# Mutating a minibinder against a DUF6485 family protein

The target is a DUF6485 family protein from the Terrabacteria group.

Target sequence: MKADYCSCTDHACPFHPVNHDKGCTPCIMKNQQEREVPSCLFKMVGRSERCEGYYFEDFALSVVDAQRAAGQVDVIAAADAAKAAAEE

Starting binder: LSKKQTKRLLDLAQREMSKPIRKMIRKVKKSKSVSKKVKKRDIKAFKSLRRLFNKHMDIIKNGPEFEEMRKKLDNQ

In silico complex, binder last:
Amino acid sequence: MKADYCSCTDHACPFHPVNHDKGCTPCIMKNQQEREVPSCLFKMVGRSERCEGYYFEDFALSVVDAQRAAGQVDVIAAADAAKAAAEE
Amino acid sequence: LSKKQTKRLLDLAQREMSKPIRKMIRKVKKSKSVSKKVKKRDIKAFKSLRRLFNKHMDIIKNGPEFEEMRKKLDNQ
């Protein structure tokens, strides 16, 4: 059974859904145990070239760098706006 | 970057993590390739990852790794 929502290209990975019938849960659990974010989520935000790996810290860096690349003149203002919107 | 600015950027990262997680959960719900039991487990797993990421960012904001993260985010 293959989870059609997985975009990872590492089909040799034993946690990839092509190698078991448990969906994305094994991959997600392995990643969070190591404090890493699965590559599919990095693809969705744009992984920064400054990342040294796939750690939680690398995901945060990627988010910030993606905002900068989108032409944000003031990333701090974007962060404040995002915080205000999170009230919902 | 100041201390306050760095915390604001980590707040942004927490908010932006929710978006791909919600998108993945929507894809899981729409999938016809896995059983309902697998869907429920995957949705719980994505939500758990979001919660752990958010907790980790909070730990960085208030702990010994803050300065290293500040320098990393500061870049150019």
């Amino acid at each position: 059974m293959k989870a059609d929502y997985c975009s990872c290209t590492d089909h040799a990975c034993p946690f990839h859904p092509v190698n078991h019938d448990k969906g994305c849960t094994p991959c997600i659990m392995k990643n969070q145990q190591e404090r890493e974010v699965p590559s599919c989520l990095f693809k969705m935000v744009g992984r920064s070239e400054r990342c040294e790996g796939y750690y939680f810290e690398d995901f945060a860096l990627s988010v910030v760098d993606a905002q900068r690349a989108a032409g944000q003149v003031d990333v701090i203002a974007a962060a404040d706006a995002a915080k205000a919107a999170a009230e919902e | 970057l100041s201390k306050k600015q760095t915390k604001r950027l980590l707040d942004l990262a927490q908010r932006e993590m929710s978006k791909p997680i919600r998108k993945m959960i929507r894809k899981v719900k729409k999938s016809k390739s896995v059983s309902k039991k697998v869907k429920k487990r995957d949705i719980k797993a994505f939500k758990s990852l979001r919660r752990l990421f958010n907790k980790h960012m909070d730990i960085i904001k208030n702990g010994p790794e803050f300065e290293e993260m500040r320098k990393k985010l500061d870049n150019q």

Every structure and binding change here is computed, and none is confirmed by measurement.

## Step 1: Arg15→Lys, Pro20→Val, Phe53→Gln

Which way does predicted affinity move with these binder mutations?

Result: Nowhere much, so the starting design remains the current lead. Val20 reaches beyond target Met44 to Val45 and Phe59, while Gln53 gives up Phe59, so gain and loss may cancel. Position 15 has no lasting contact either way.

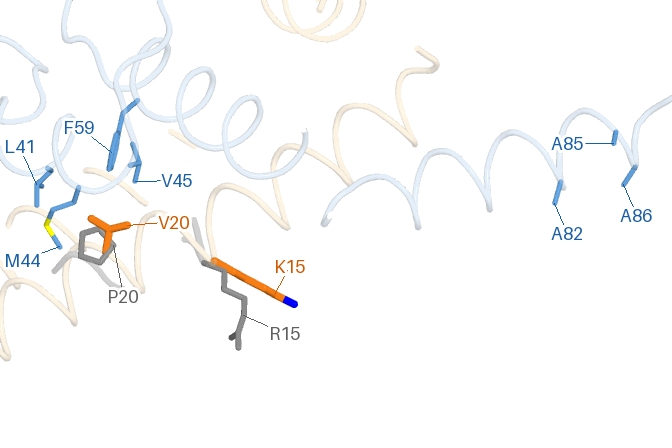
Pro20→Val and Arg15→Lys (old side chains gray, new orange), with target residues including Met44, Val45 and Phe59 in blue. Only one of the repeated predictions is pictured each time, with dashes for its possible hydrogen bonds; the text goes by what most predictions agree on, which may be fewer bonds.

## Step 2: Leu10→Phe, Met17→Trp, Ser31→Glu

Were the binder to carry these, how would it fare?

Result: Likely worse than the current lead. Trp17 trades target Val37 and Phe59 for Ala60 and Val63. Glu31 replaces a hydrogen bond to target Asp4 with a nearby like charge. Either could hurt, while Phe10 finds no stable partner.

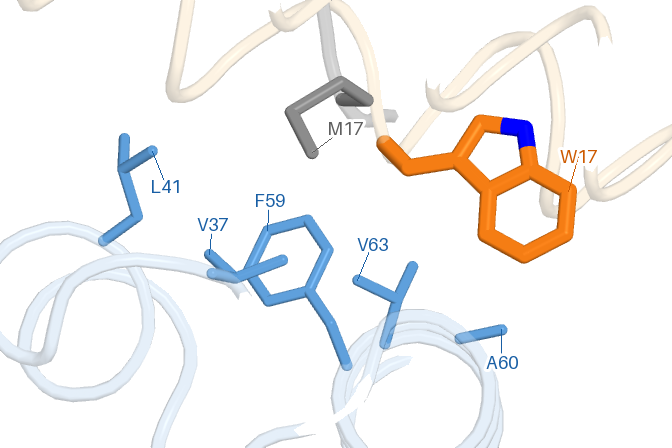
Met17→Trp, with target Val37, Phe59, Ala60 and Val63.

## Step 3: Asp11→Leu, Lys27→Glu

Does predicted binding go down with this pair?

Result: No, it holds steady, and neither is kept. Position 11 stays clear of the target. Glu27 only grazes target Tyr5, where lysine rested, suggesting that contact matters little.

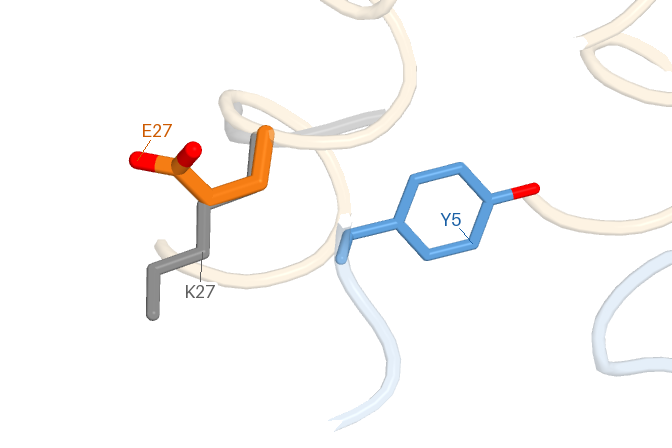
Lys27→Glu, with target Tyr5.

## Step 4: Leu12→Phe, Lys27→Arg, Met57→Ile

Any predicted binding penalty here?

Result: None, and no bonus, so the lead stands. Phe12 adds target Val64 alongside Gln67, but Arg27 loosens its hold on target Tyr5 and Ile57 leaves target Phe56.

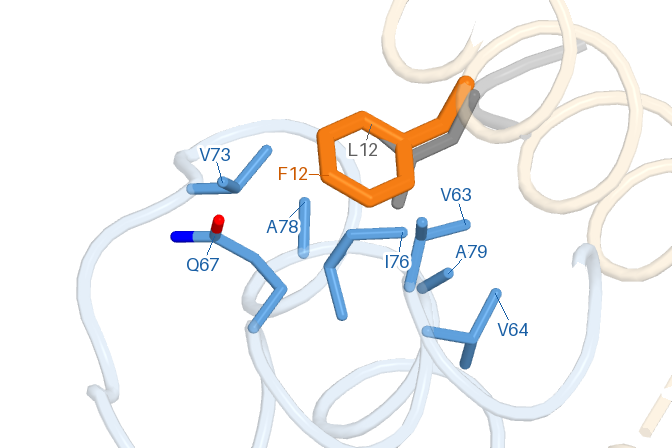
Leu12→Phe, with target Val64 and Gln67.

## Step 5: Val28→Ile, Leu52→Ala, Asn75→Pro

Where do these mutations take predicted affinity?

Result: Upward, and all three join the current lead. Binder Ile28 keeps target Tyr5, Ala52 sheds target Arg35 while retaining Gln32 and Phe56, and Pro75 settles against target Arg68. Elsewhere, binder Ile21 and Met24 gain target Leu41 and Cys40, respectively. A closer hydrophobic fit may explain the gain, but no single mutation can claim it.

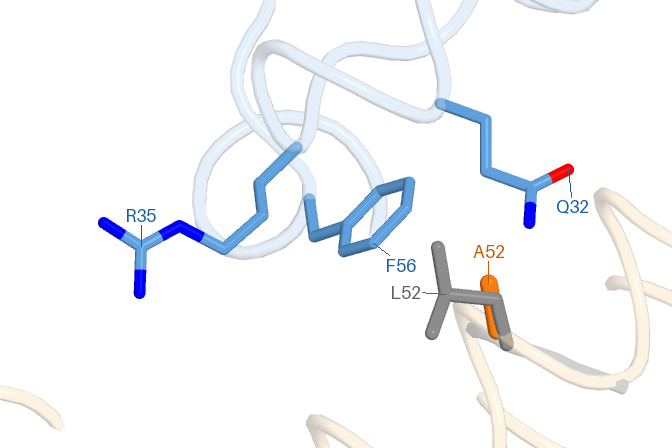
Leu52→Ala, with target Gln32, Arg35 and Phe56.

## Step 6: Gln5→Ala, Arg41→Glu

How would a binder with this pair compare?

Result: Likely on par with the current lead, which stays. Ala5 loses target Ile76. Glu41 no longer leans on target Thr25 but keeps its backbone hydrogen bond there, which needs no arginine side chain.

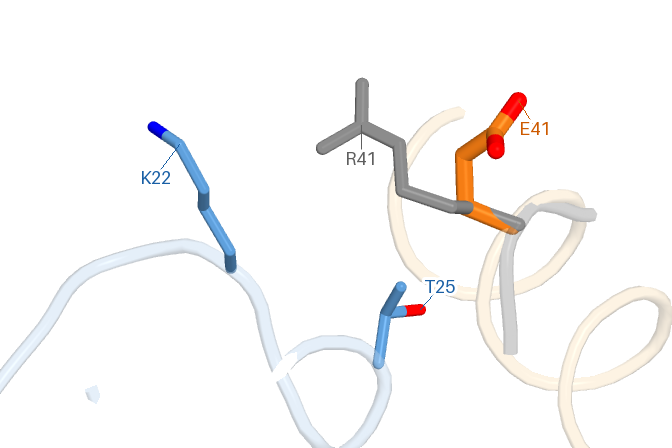
Arg41→Glu, with target Lys22 and Thr25.

## Step 7: Pro20→Tyr, Ala52→Gln, Pro75→Asn

If these go in, does modelled binding drop?

Result: No, it stays level, and the lead is unchanged. Tyr20 adds target Phe59, Gln52 hydrogen-bonds to target Gln32, and Asn75 still meets target Arg68. Losses elsewhere, including binder Phe46 against target Leu41, may offset the additions.

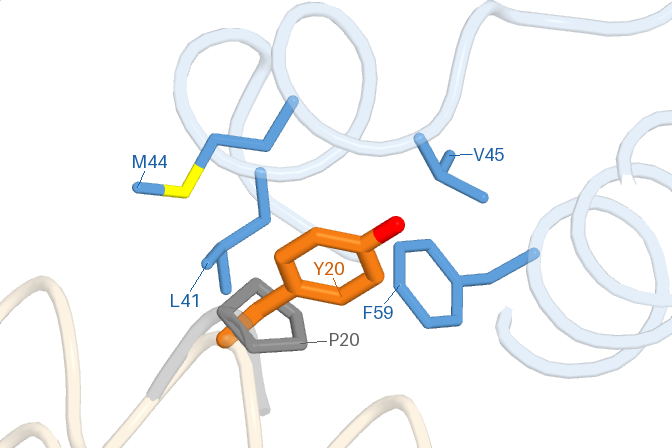
Pro20→Tyr, with target Met44, Val45 and Phe59.

## Step 8: Pro20→Ala, Arg41→Lys

Is there a predicted cost to these two?

Result: No cost and no benefit, so neither is kept. The smaller Ala20 retains target Met44 but loses Val45. Lys41, like glutamate before it, preserves only the backbone bond to target Thr25.

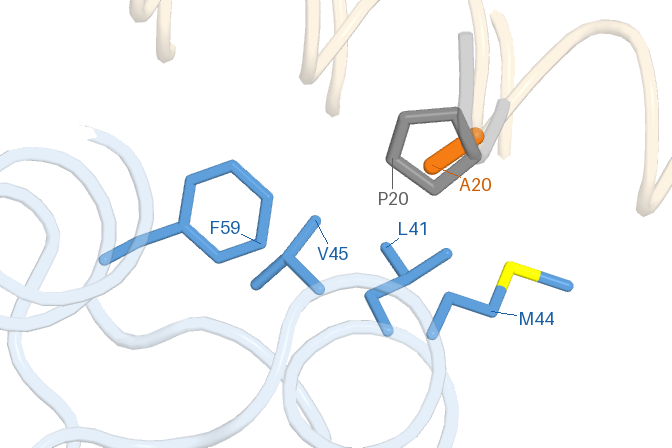
Pro20→Ala, with target Met44 and Val45.

## Step 9: Glu16→Leu, Pro20→Met, Ile28→Met

In which direction does computed affinity shift?

Result: It stays put, as does the lead. Each replacement keeps its target partners: Val63 for Leu16, Met44 and Val45 for Met20, and Tyr5 for Met28. These sites seem to accept alternative nonpolar shapes.

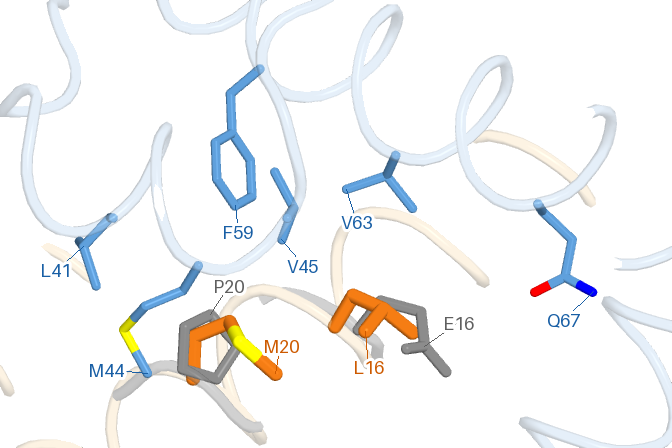
Pro20→Met and Glu16→Leu, with target Met44, Val45 and Val63.

## Step 10: Lys23→Arg, Leu73→Met

How would the binder do with these swaps?

Result: Likely as well as the current lead, which remains. Arg23 still lies against target Met44. Met73 exchanges target Leu61 for Ala60, keeping Val64 and a backbone bond to Arg68. Both preserve the original chemistry.

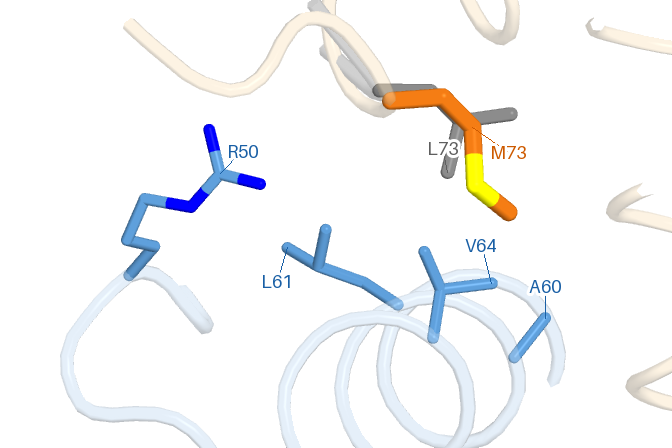
Leu73→Met, with target Ala60, Leu61 and Val64.

## Step 11: Arg8→Met, Pro75→Lys

Is binding expected to fall?

Result: No, it holds, and the lead carries on. Met8 gives up a salt bridge with target Asp80 and touches Val75 instead, while Lys75 only brushes target Arg68 and Lys83. Neither original contact appears essential.

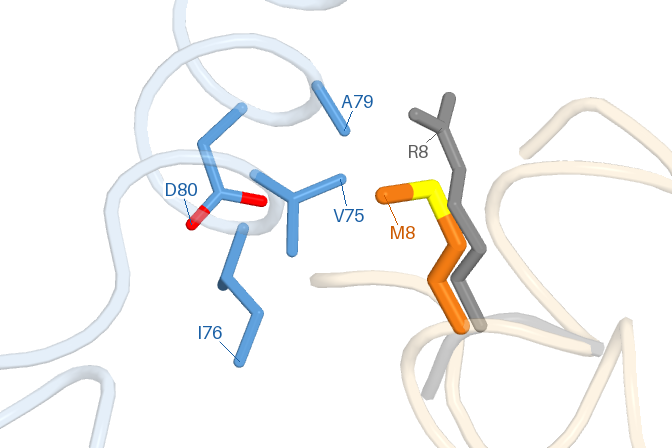
Arg8→Met, with target Val75 and Asp80.

## Step 12: Arg8→Lys, Ser33→Tyr, Phe46→Val

Any penalty in modelled binding from this trio?

Result: None, nor any bonus, so the lead stays. Lys8 loses target Asp80, Tyr33 lies against target Lys2 and Asp4 without serine's hydrogen bonds, and Val46 largely withdraws from target Ile28, Cys40 and Leu41. The contacts do not explain why this is tolerated.

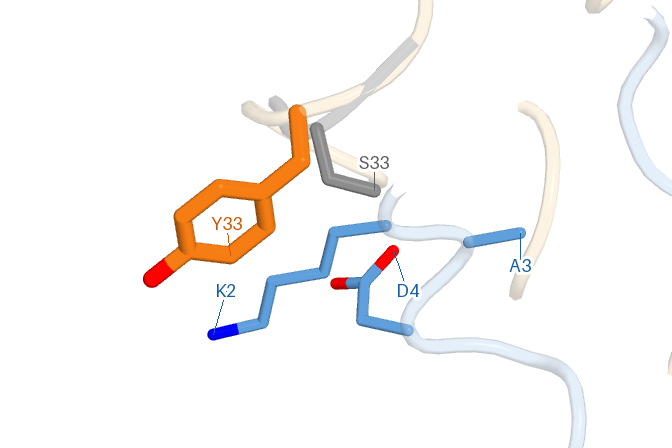
Ser33→Tyr, with target Lys2, Ala3 and Asp4.

## Step 13: Gln5→Met, Lys27→Phe, Leu49→Arg

Which way does predicted affinity go?

Result: Downward, so these are dropped. Leu49 nestles among target Ile28, Gln32, Pro38 and Phe56. Arginine loses Pro38 and, despite bonding to the target's Glu36 backbone, puts charge into a largely nonpolar site, a plausible cause. Met5 adds target Ala77, and Phe27 keeps target Met44.

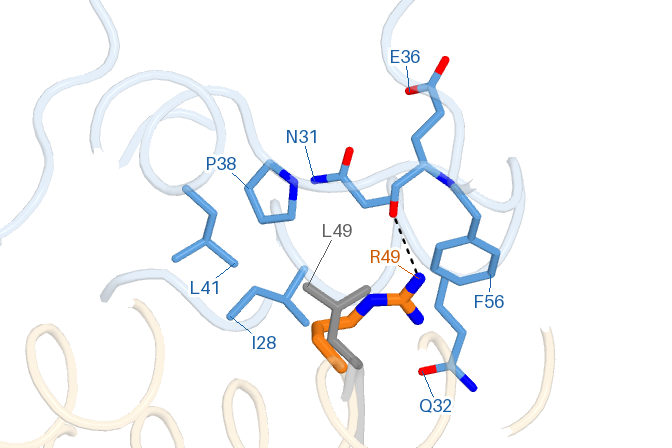
Leu49→Arg, with target Ile28, Glu36, Pro38 and Phe56.

## Step 14: Leu49→Lys, Ala52→Tyr

Were the binder to carry both, how would it compare?

Result: Likely far worse than the current lead. Lys49 bonds to the target's Glu36 backbone but abandons its Ile28, Gln32 and Pro38. Tyr52 keeps alanine's partners. A second setback with charge at 49 suggests the site prefers a hydrophobic residue, though tyrosine's bulk may contribute.

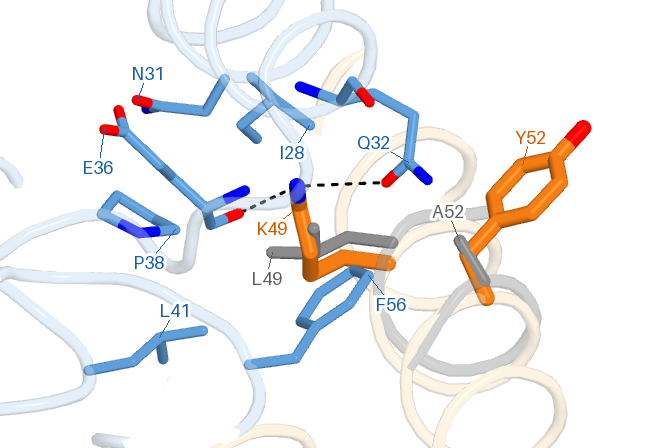
Leu49→Lys and Ala52→Tyr, with target Ile28, Gln32, Glu36 and Phe56.

## Step 15: Val38→Ile, Asp74→Ala

Does this pair lower predicted binding?

Result: No, it goes up, and both join the current lead. Ile38 still touches target Met1, Ala74 keeps a backbone bond to target Arg50, and binder Gln76 now meets Arg50 too. Isoleucine offers a little more nonpolar surface, but such similar contacts leave the gain largely unexplained.

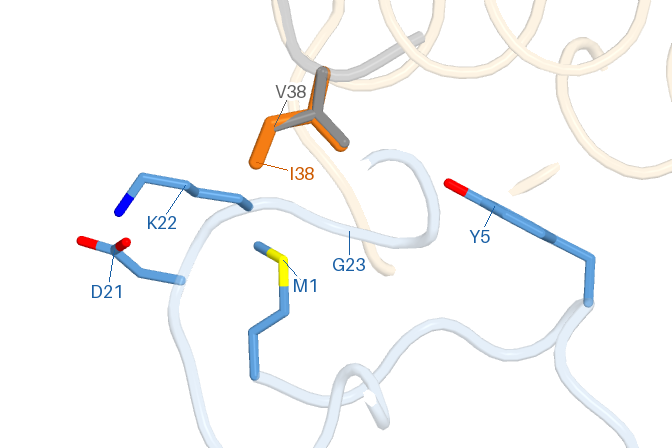
Val38→Ile, with target Met1 and Tyr5.

## Step 16: Ile28→Glu, Asp42→His, Lys72→Phe

Do these carry a predicted binding penalty?

Result: Yes, a large one, and they are discarded. Asp42 hydrogen-bonds to target Tyr5 and Thr25 and to the backbone of Cys24 and Thr25. Of those bonds, histidine keeps only that to Cys24. Phe72 loses a salt bridge to target Asp58 and a backbone bond to Arg50, while Glu28 sets a charge against target Tyr5. All three may contribute.

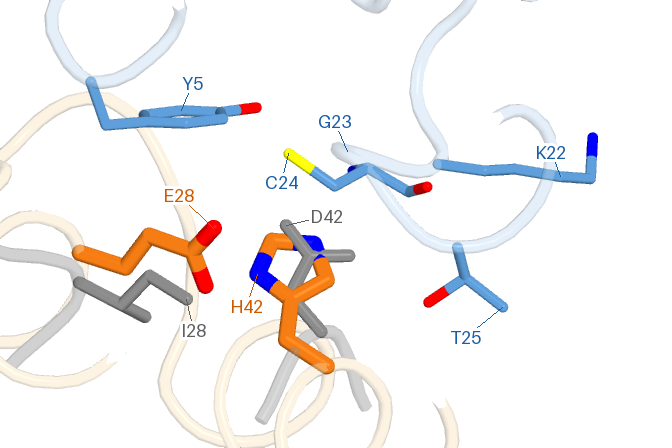
Asp42→His and Ile28→Glu, with target Tyr5, Cys24 and Thr25.

## Step 17: Glu16→Lys, Glu65→Asn

Where does computed affinity head with these?

Result: It stays about level, leaving the lead in place. Lys16 keeps target Val63 but loses a hydrogen bond to Gln67. Asn65 removes a like charge near target Glu57, which may compensate.

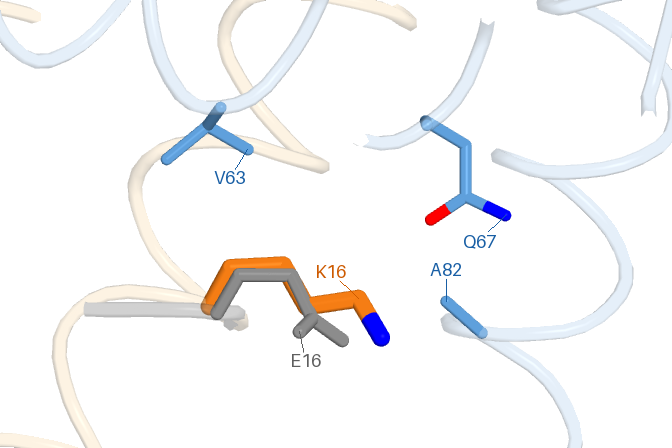
Glu16→Lys, with target Val63 and Gln67.

## Step 18: Ala13→Ile, Ala45→Leu, Phe46→Val

How would this combination fare?

Result: Likely worse than the current lead. Ile13 extends to target Val63 and Val64, Leu45 reaches target Met29, and Val46 again pulls away. Since Phe46→Val is tolerated in step 12, crowding at the former alanines is a reasonable suspect, alone or together with the lost ring.

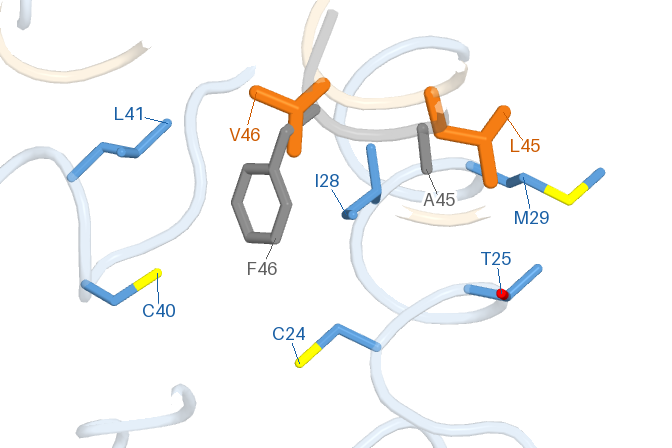
Ala45→Leu and Phe46→Val, with target Ile28, Met29, Cys40 and Leu41.

## Step 19: Met24→Val, Ile28→Tyr, Ser33→Glu

With these introduced, does predicted binding go down?

Result: Yes, it drops sharply, and none is kept. Val24 retains target Met44 but loses Tyr5, Cys40 and Leu41. Glu33 brings negative charge beside target Asp4, and Tyr28 stays against target Tyr5. Position 33 tolerates tyrosine in step 12, so repulsion or lost reach at 24 seems likelier than a strict need for serine.

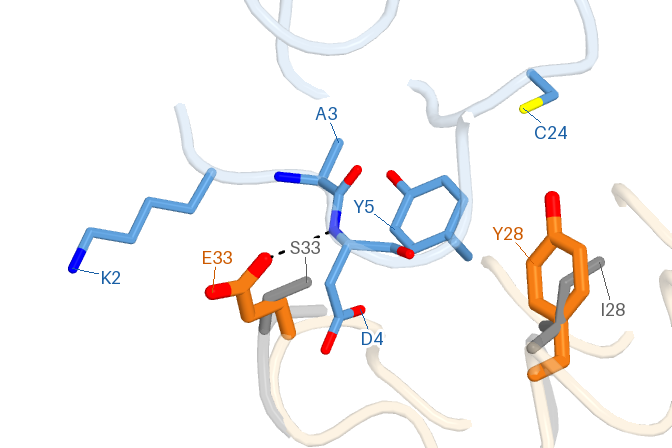
Ser33→Glu and Ile28→Tyr, with target Asp4 and Tyr5.

## The final design

The best design comes from step 15 and is predicted to bind far better than the start, with a confidently modelled interface. It carries Val28→Ile, Val38→Ile, Leu52→Ala, Asp74→Ala and Asn75→Pro.

Final binder: LSKKQTKRLLDLAQREMSKPIRKMIRKIKKSKSVSKKIKKRDIKAFKSLRRAFNKHMDIIKNGPEFEEMRKKLAPQ

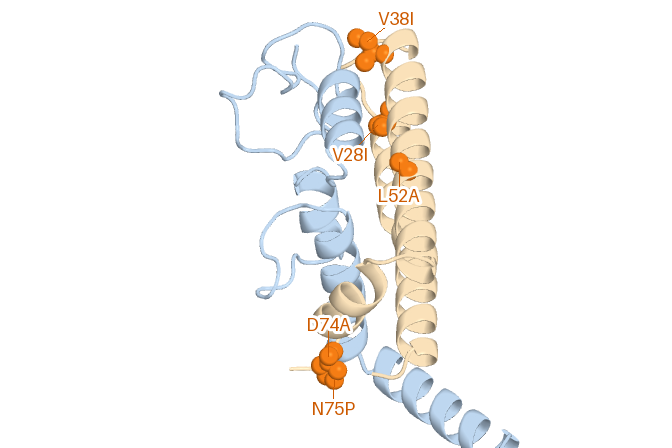
The final complex, with the target pale blue, the binder pale orange and the changed side chains as orange spheres.

## What this target wants from a binder

Because the mutations come in groups, lessons about single positions are inferences. The predictions favor a hydrophobic center: binder Leu49 among target Ile28, Pro38 and Phe56, and a long nonpolar residue like Met24 spanning target Tyr5, Cys40, Leu41 and Met44. Around it, they favor Asp42 bonding to target Tyr5, Cys24 and Thr25, neutral residues at 31 and 33, and possibly Lys72 paired with target Asp58.

The favored combinations put isoleucine at binder positions 28 and 38, alanine at 52 and 74, and proline at 75, although 28, 52 and 75 accept some alternatives. Positions 8, 16, 20 and 41 are forgiving, and extra contacts there bring no evident gain.

The predictions argue against positive charge at binder position 49, glutamate near target Asp4, shortening Met24, disrupting Asp42's hydrogen bonds and, less certainly, adding bulk at 13, 17 or 45.